How does a small protein grip a surface that mixes greasy patches, charged arginines and the exposed edge of a strand? Each calls for different chemistry, and all have to be served by one fold. The target here is an S-protein homolog from spinach (Spinacia oleracea), and the binder is an 89-residue minibinder.

Target sequence: MVRSRAQVQHHHVLLIAMVFAASTCNGDGDVSGLRTYVTIFNRLGKGVDLTLHCKSGDDDLGEQVVRYNESWYFSFYGNFWGTTLFYCSFKWEDNEVVWFDIYIVGRDATTCGYSCRWYIYPSNPCLVTYNAFTCYPWSAYSSTLSLGPSSM

Starting binder: MRRKKMKKPMTLELNKEEIEEIKELLEEAINDPDLFEEYLEENGLDEVDDEEILEKIYDMFLMDIIADHIEEKADEYDEKIKKALKENQ

Predicted complex (target, then binder):
């Protein structure tokens, strides 16, 4: 049976009215053909620039400088294996570099789905969800096998 | 040597009034089908006709409405988040 776009919208109205648990992804290999977007907002404080550098196993997204109250985003297609991981370094002012895995399929596919928006505060990165902010601890070390802090 | 670690992930839930504002925004969007059509066009998805994929895109559309609302009120949310994080130290 072929549904119109109007019929799809009506179906979602009923689902959302009952439960707003709109996880749109399973973590089990994304075959939808949709891009996932990760947006990083600088909420550090007026005049405080955020320097970040995100990588995955195959991609180096380059160093970015994000001004306060601005954002930077990237996007990707989910891999067949459901193992996508992006990890980033973060630095501002004279602090020591901190690290955070900005996207992990197992953590994020069921919480923010295809649009993950992170607010960066000095104390924590926080994920914006439909009814909450979830704030995670910073790491002093990269989670990958890169040779940087891994000698710890 | 045990590294001193920040606390576990902390969830800061929106209060009843904030959730009601979001519900009103979603109801308005759901009742105006032109908004989803515009979303599809803006994202280059206007030729998608697979029902399961359209359902996923519709969920993305609704989540983006919520996130945009929160961005518009970022200063108010910042105050709540910073206070909660400081108290958790």
């Amino acid at each position: 049976m072929v549904r119109s776009r109007a019929q799809v919208q009506h179906h979602h109205v009923l689902l959302i009215a009952m439960v707003f648990a709109a996880s749109t992804c399973n973590g089990d290999g994304d075959v939808s053909g949709l891009r996932t977007y990760v947006t990083i907002f600088n909420r550090l404080g007026k005049g405080v620039d955020l320097t970040l550098h995100c990588k995955s196993g195959d991609d180096d997204l380059g160093e970015q400088v994000v001004r306060y109250n601005e954002s930077w985003y990237f996007s990707f297609y989910g891999n067949f294996w459901g193992t996508t991981l992006f990890y980033c370094s973060f630095k501002w002012e004279d602090n020591e570099v901190v690290w955070f895995d900005i996207y992990i399929v197992g953590r994020d596919a069921t919480t923010c789905g295809y649009s993950c928006r992170w607010y960066i505060y000095p104390s924590n990165p926080c994920l914006v969800t439909y009814n909450a902010f979830t704030c995670y601890p910073w790491s002093a070390y990269s989670s990958t096998l890169s040779l940087g802090p891994s000698s710890m | 040597m045990r590294r001193k670690k920040m606390k576990k992930p902390m969830t800061l839930e929106l209060n009843k009034e904030e959730i009601e504002e979001i519900k009103e925004l979603l109801e308005e969007a759901i009742n105006d089908p032109d908004l989803f059509e515009e979303y599809l066009e803006e994202n280059g998805l206007d030729e998608v006709d697979d029902e399961e994929i359209l359902e996923k895109i519709y969920d993305m559309f609704l989540m983006d409405i919520i996130a945009d609302h929160i961005e518009e009120k970022a200063d108010e949310y910042d105050e709540k988040i910073k206070k909660a994080l400081k108290e958790n130290q």

All structures and binding outcomes here are computed predictions rather than measurements. At the start, a short binder strand pairs with the target strand around Phe133, while the binder's long third helix lies across the target's sheet. Each candidate is built on, and compared with, the best so far: the working design.

## Candidate 1: Position 82

What consequence does changing lysine 82 to leucine have for binding?

Prediction: Binding becomes stronger.

This residue, late in the long helix, rests against target Tyr121 before and after the edit. Leucine plausibly suits the aromatic ring better because it covers it without bringing a charge. The binder shifts and its Met6 leaves target Pro137, but Leu82 joins the working design.

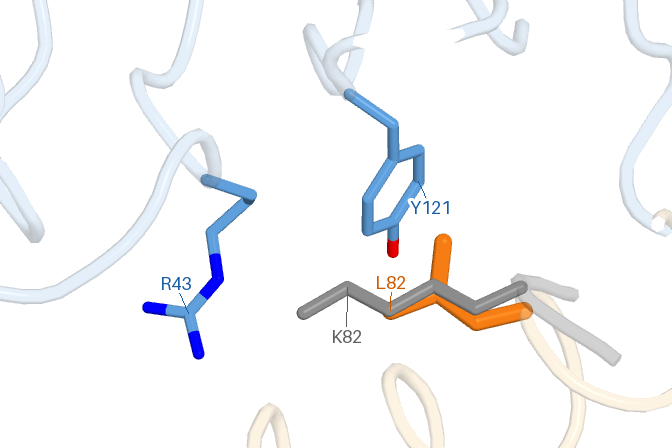
Lysine 82 to leucine near target Arg43 and Tyr121, with the old side chain gray, the new one orange and target residues blue. Dashes in these pictures mark polar contacts in a single prediction; a bond that most other predictions lack is treated as absent in the text.

## Candidate 2: Positions 11 and 22

Does changing threonine 11 to serine and isoleucine 22 to aspartate disrupt association with the target?

Prediction: Yes, severely.

Ser11 keeps the binder strand's hydrogen bond to target Thr134. In the first helix, Ile22 only grazes target Tyr130, and Asp22 makes no lasting contact. The binder shifts, losing contacts with target Leu34 and Tyr114. A charge in place of isoleucine may unsettle the binder's own packing, though the edits cannot be separated.

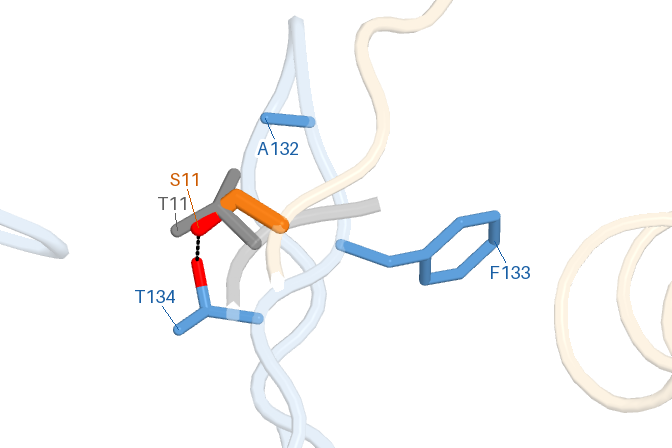
Threonine 11 to serine, with target Ala132, Phe133 and Thr134.

## Candidate 3: Positions 60 and 77

After changing methionine 60 to phenylalanine and tyrosine 77 to leucine, how well does the binder bind?

Prediction: Probably far less well.

Both sit in the long helix. Position 60 trades target Tyr114 for Tyr37, while position 77 gives up its aromatic contact with target Phe133 and merely brushes Tyr121. The binder also slips off target Leu34. Either edit could contribute.

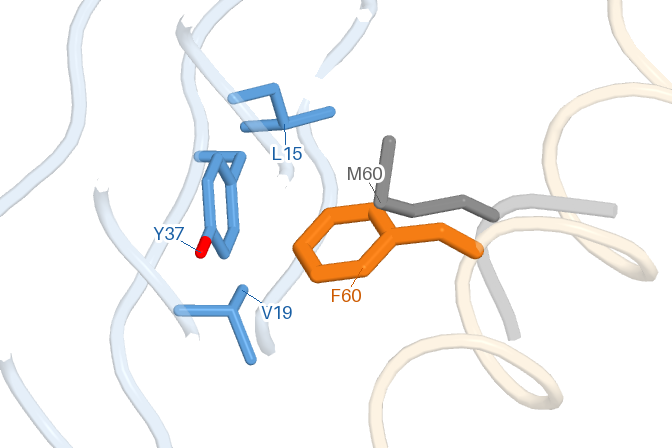
Methionine 60 to phenylalanine near target Leu15, Val19 and Tyr37, with the old binder overlaid on the new pose.

## Candidate 4: Position 55

Does changing glutamate 55 to asparagine do anything to binding?

Prediction: Not really; it is about neutral.

In the working design, Glu55, early in the long helix, has no stable target partner. Asn55 hydrogen-bonds to target His12 through its backbone, which needs no particular side chain, while binder Met63 loses target Tyr130. Glutamate stays.

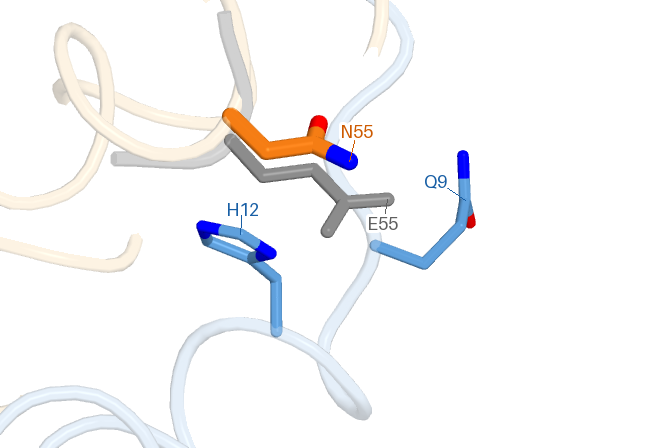
Glutamate 55 to asparagine, with target Gln9 and His12.

## Candidate 5: Positions 13 and 14

Does changing glutamate 13 to phenylalanine and leucine 14 to methionine make the binder less effective?

Prediction: No, more effective.

Glu13, on the binder strand, hardly reaches the target, whereas Phe13 lies against target Ala132. In the adjoining loop, Met14 preserves leucine's backbone hydrogen bond with target Asn131 and its packing on Asn131 and Phe133. Added nonpolar cover beside the paired strands may explain the gain. Both edits carry forward.

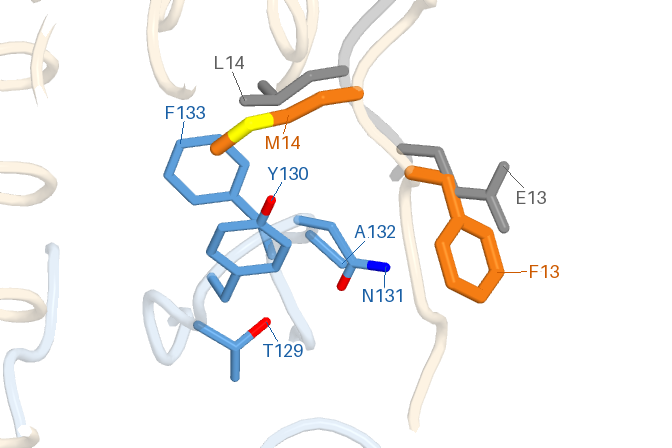
Glutamate 13 to phenylalanine and leucine 14 to methionine, beside target Thr129 through Phe133.

## Candidate 6: Positions 13 and 70

What happens to binding when phenylalanine 13 goes to asparagine and isoleucine 70 to tyrosine?

Prediction: It becomes weaker.

Asn13 only skims target Asn131 and Ala132, much as glutamate did. In the long helix, Tyr70 keeps target Phe133, swaps Tyr119 for Val128 and hydrogen-bonds to the backbone of Tyr130. The result fits a preference for nonpolar bulk at 13, although the larger residue at 70 may also carry a cost.

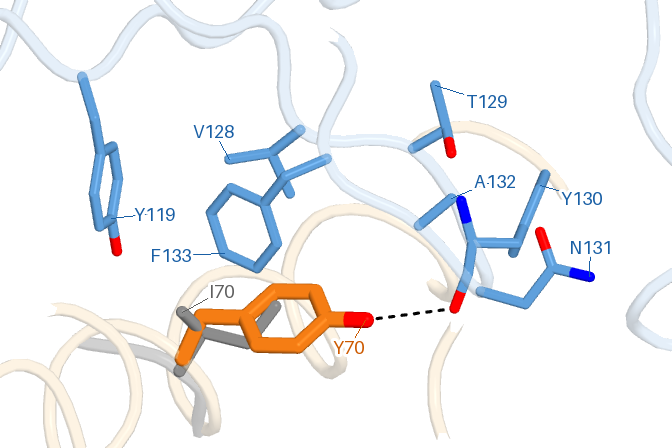
Isoleucine 70 to tyrosine, with target Tyr119, Val128, Tyr130 and Phe133.

## Candidate 7: Positions 14 and 71

Does changing methionine 14 to lysine and glutamate 71 to asparagine disrupt association?

Prediction: Yes, severely.

Lys14 keeps methionine's contacts and adds hydrogen bonds to the backbone of target Thr129 and Tyr130. Asn71, in the long helix, still touches target Phe41 but loses a backbone hydrogen bond to Tyr119. The new bonds may not repay the cost of partly burying lysine's charge. Together, the edits also make the binder more positive near a sheet bearing arginines.

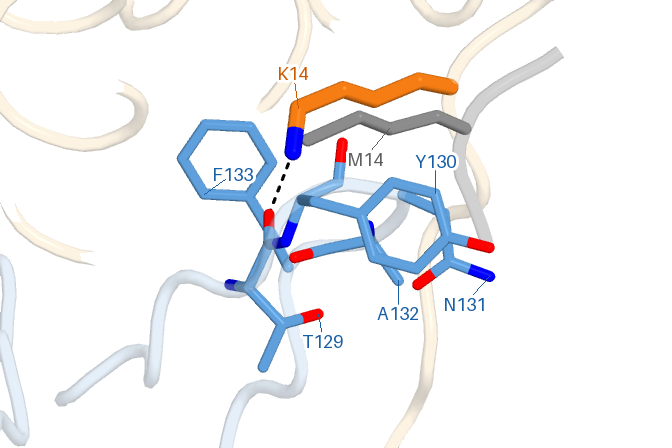
Methionine 14 to lysine, with target Thr129, Tyr130, Asn131 and Phe133.

## Candidate 8: Position 85

After changing leucine 85 to lysine, how well does the binder bind?

Prediction: Probably much less well.

Near the end of the long helix, Leu85 packs against target Asn124 and Cys135. Lysine hydrogen-bonds to target Ser123 and Asn124 but leaves Cys135, and binder Leu82 loses target Tyr121 as the pose moves. This lone edit suggests that nonpolar packing is worth more here than extra hydrogen bonds.

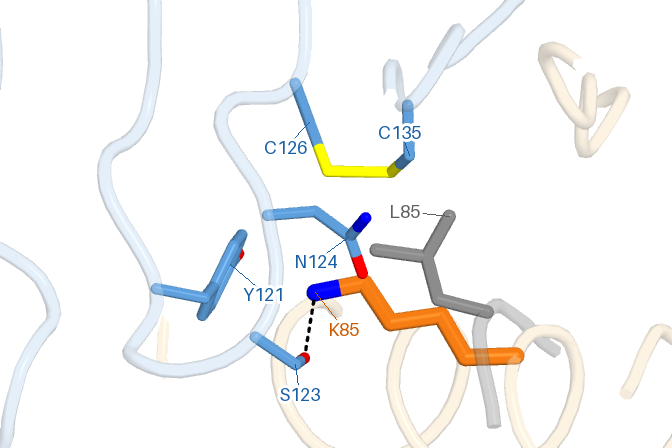
Leucine 85 to lysine near target Ser123, Asn124 and Cys135, with the old binder overlaid on the new pose.

## Candidate 9: Positions 30 and 71

Does changing isoleucine 30 to leucine and glutamate 71 to alanine affect binding at all?

Prediction: Not appreciably.

In the first helix, position 30 moves from target Val13 to neighboring His12. Ala71 loses target Phe41 but retains the backbone hydrogen bond to Tyr119. Unless the edits offset each other, the glutamate side chain is dispensable, which points tentatively to Lys14 as the trouble in candidate 7. Neither edit is kept.

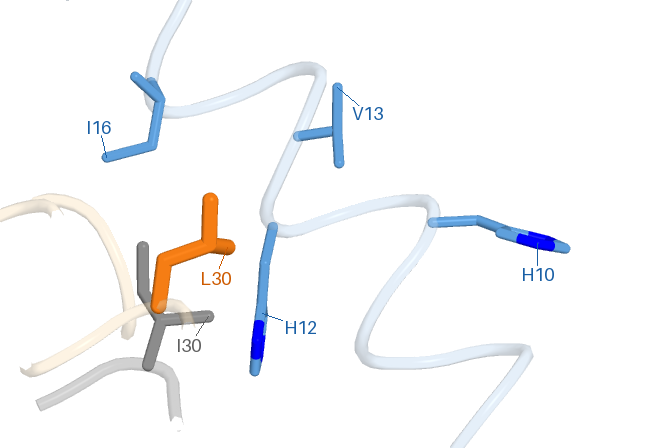
Isoleucine 30 to leucine, with target His12, Val13 and Ile16.

## Candidate 10: Positions 10 and 63

Does changing methionine 10 to phenylalanine and methionine 63 to histidine make the binder less effective?

Prediction: Yes, less effective.

On the strand, Phe10 keeps the backbone pairing with target Cys135 and adds packing there. In the long helix, Met63 touches target Phe20, Thr129 and Tyr130, but histidine holds only Tyr130, with an added hydrogen bond. A polar ring may fill this space less well than a flexible nonpolar chain, though neither edit is tested alone.

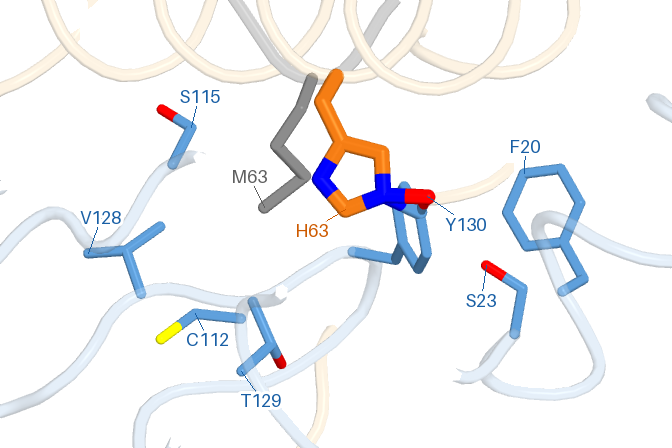
Methionine 63 to histidine, with target Phe20, Thr129 and Tyr130.

## Candidate 11: Position 37

What consequence does changing glutamate 37 to alanine have for binding?

Prediction: Essentially none.

Glu37, in the second helix, forms a salt bridge with target Arg5, and alanine makes no stable contact. Salt bridges exposed to water often contribute little, which may be the case here. The working design keeps glutamate.

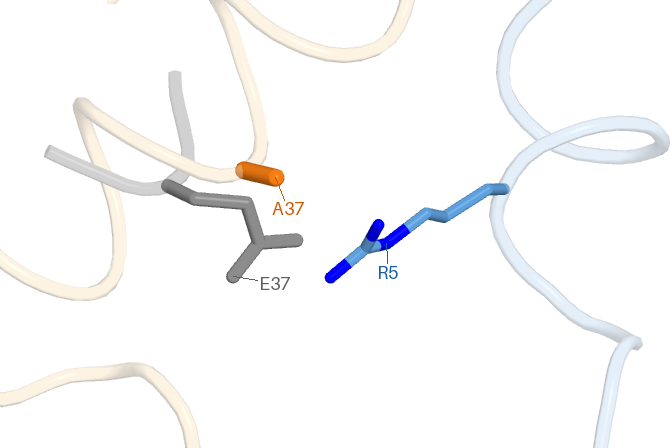
Glutamate 37 to alanine, with target Arg5.

## Candidate 12: Positions 37 and 60

Does changing glutamate 37 to aspartate and methionine 60 to phenylalanine disrupt association?

Prediction: Yes, association weakens.

The shorter Asp37 loses target Arg5, a loss that alanine tolerated. Met60 now lies against target Tyr37 and Tyr114, while Phe60 meets Tyr37 and Leu34 instead. Nearby, binder Ile53 and Ile57 leave target Leu34, and binder Lys56 leaves target Tyr114. Suspicion falls on the phenylalanine.

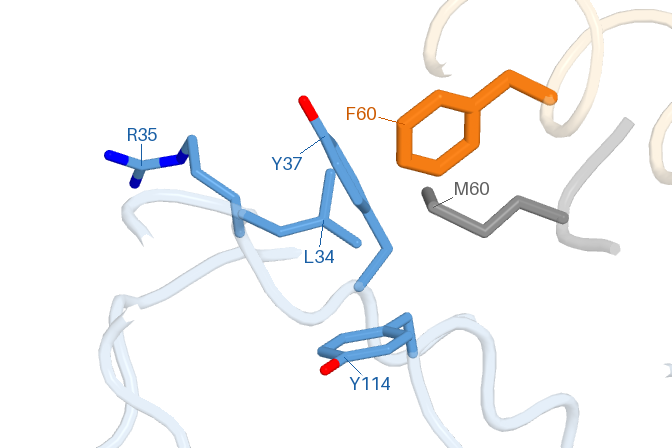
Methionine 60 to phenylalanine, with target Leu34, Tyr37 and Tyr114.

## Candidate 13: Position 60

After changing only methionine 60 to phenylalanine, how well does the binder bind?

Prediction: Probably less well.

Phe60 makes only glancing contact with target Tyr37, Tyr114 and Ser115. Binder Ile53, Lys56 and Ile57 lose the same partners as in both earlier Phe60 candidates. This edit alone is enough to hurt, perhaps because a rigid ring displaces the helix where methionine can bend to fit.

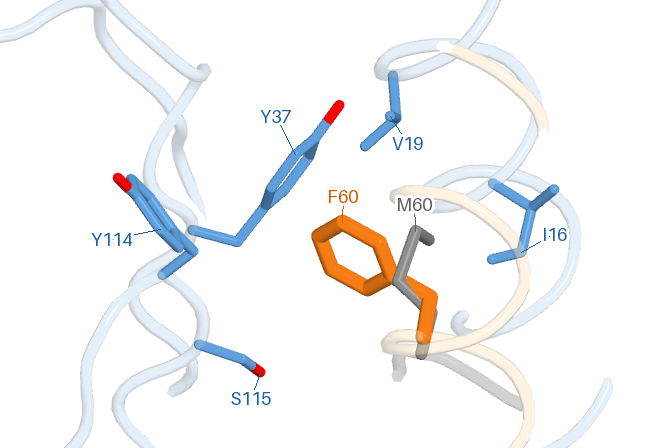
Methionine 60 to phenylalanine near target Tyr37, Tyr114 and Ser115, with the old binder overlaid on the new pose.

## Candidate 14: Positions 14 and 67

Does changing methionine 14 to tyrosine and alanine 67 to leucine do anything to binding?

Prediction: Yes, it strengthens it.

Tyr14 retains methionine's contacts, adds packing on target Tyr130 and Ala132, and hydrogen-bonds to the backbone of Thr129, as lysine did but without a charge. In the long helix, Ala67 touches only target Arg117, whereas leucine also reaches Val128 and Thr129. Binder Glu71 gains a salt bridge to target Arg117. The edits appear to fill space around the same target loop, and both are kept.

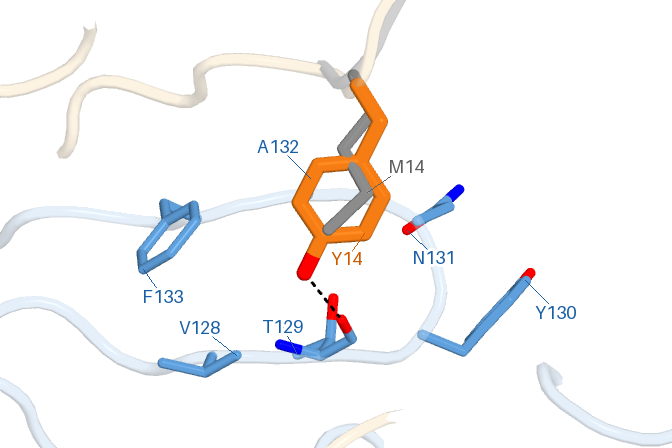
Methionine 14 to tyrosine, beside target Val128 through Phe133.

## Candidate 15: Position 6

Does changing methionine 6 to glutamate make the binder less effective?

Prediction: No, about equally effective.

Met6, in the loop before the strand, rests on target Asn124, Cys135, Tyr136 and Pro137. Glutamate holds none of them, though binder Lys7 takes over Pro137. This stretch may be flexible enough to rearrange at little cost. Methionine stays.

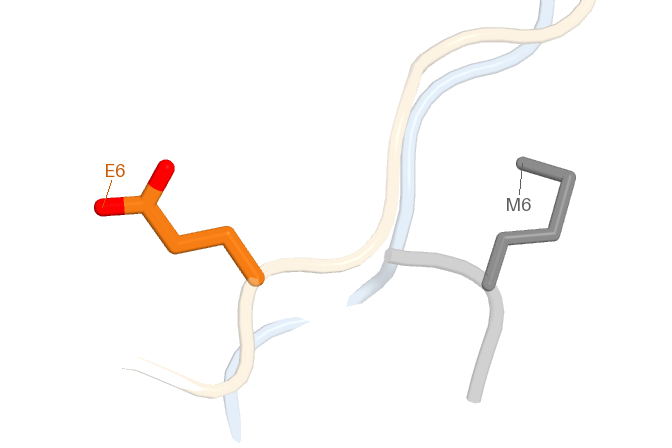
Methionine 6 to glutamate, with the old binder overlaid on the new pose and no target residue close enough to draw.

## What this target wants

The best design is candidate 14, which differs from the start by Phe13, Tyr14, Leu67 and Leu82. It is predicted to bind far better than the starting binder, with a confidently modelled interface.

Final binder: MRRKKMKKPMTLFYNKEEIEEIKELLEEAINDPDLFEEYLEENGLDEVDDEEILEKIYDMFLMDIILDHIEEKADEYDEKILKALKENQ

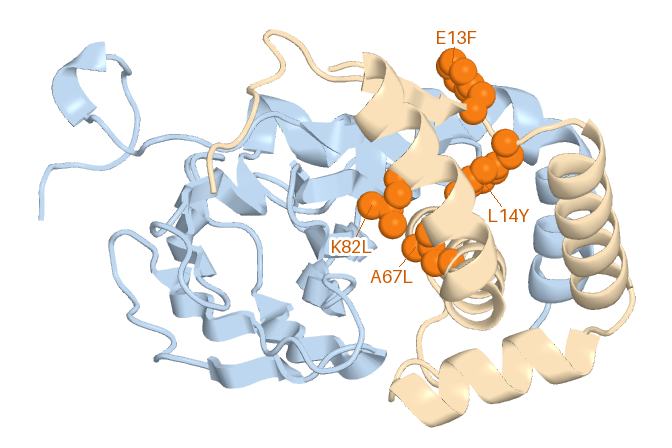
The final complex, with the target pale blue, the binder pale orange and side chains that differ from the start as orange spheres.

The predictions favor backbone pairing from binder positions 10, 12 and 14 to target Cys135, Phe133 and Asn131, flanked by large uncharged side chains. Aromatics at 13 and 14 and leucine at 67 suit the region from target Val128 to Phe133, though each arrives as part of a paired edit.

Along the long helix, single edits support flexible methionine at 60, leucine at 82 against target Tyr121, and leucine at 85 against target Cys135. Paired edits more tentatively favor keeping Met63, Ile70 and Tyr77. Binder Asp64 and Asp68 pair with target Arg117, and binder Asp75 and Asp78 with target Arg43, but their importance is untested. Positions 6, 37 and 55 look tolerant.

The predictions argue against phenylalanine at 60, lysine at 82 or 85 and, less certainly, a charge at 14 or 22. On this surface, trading nonpolar packing for a hydrogen bond is expected to be a poor bargain.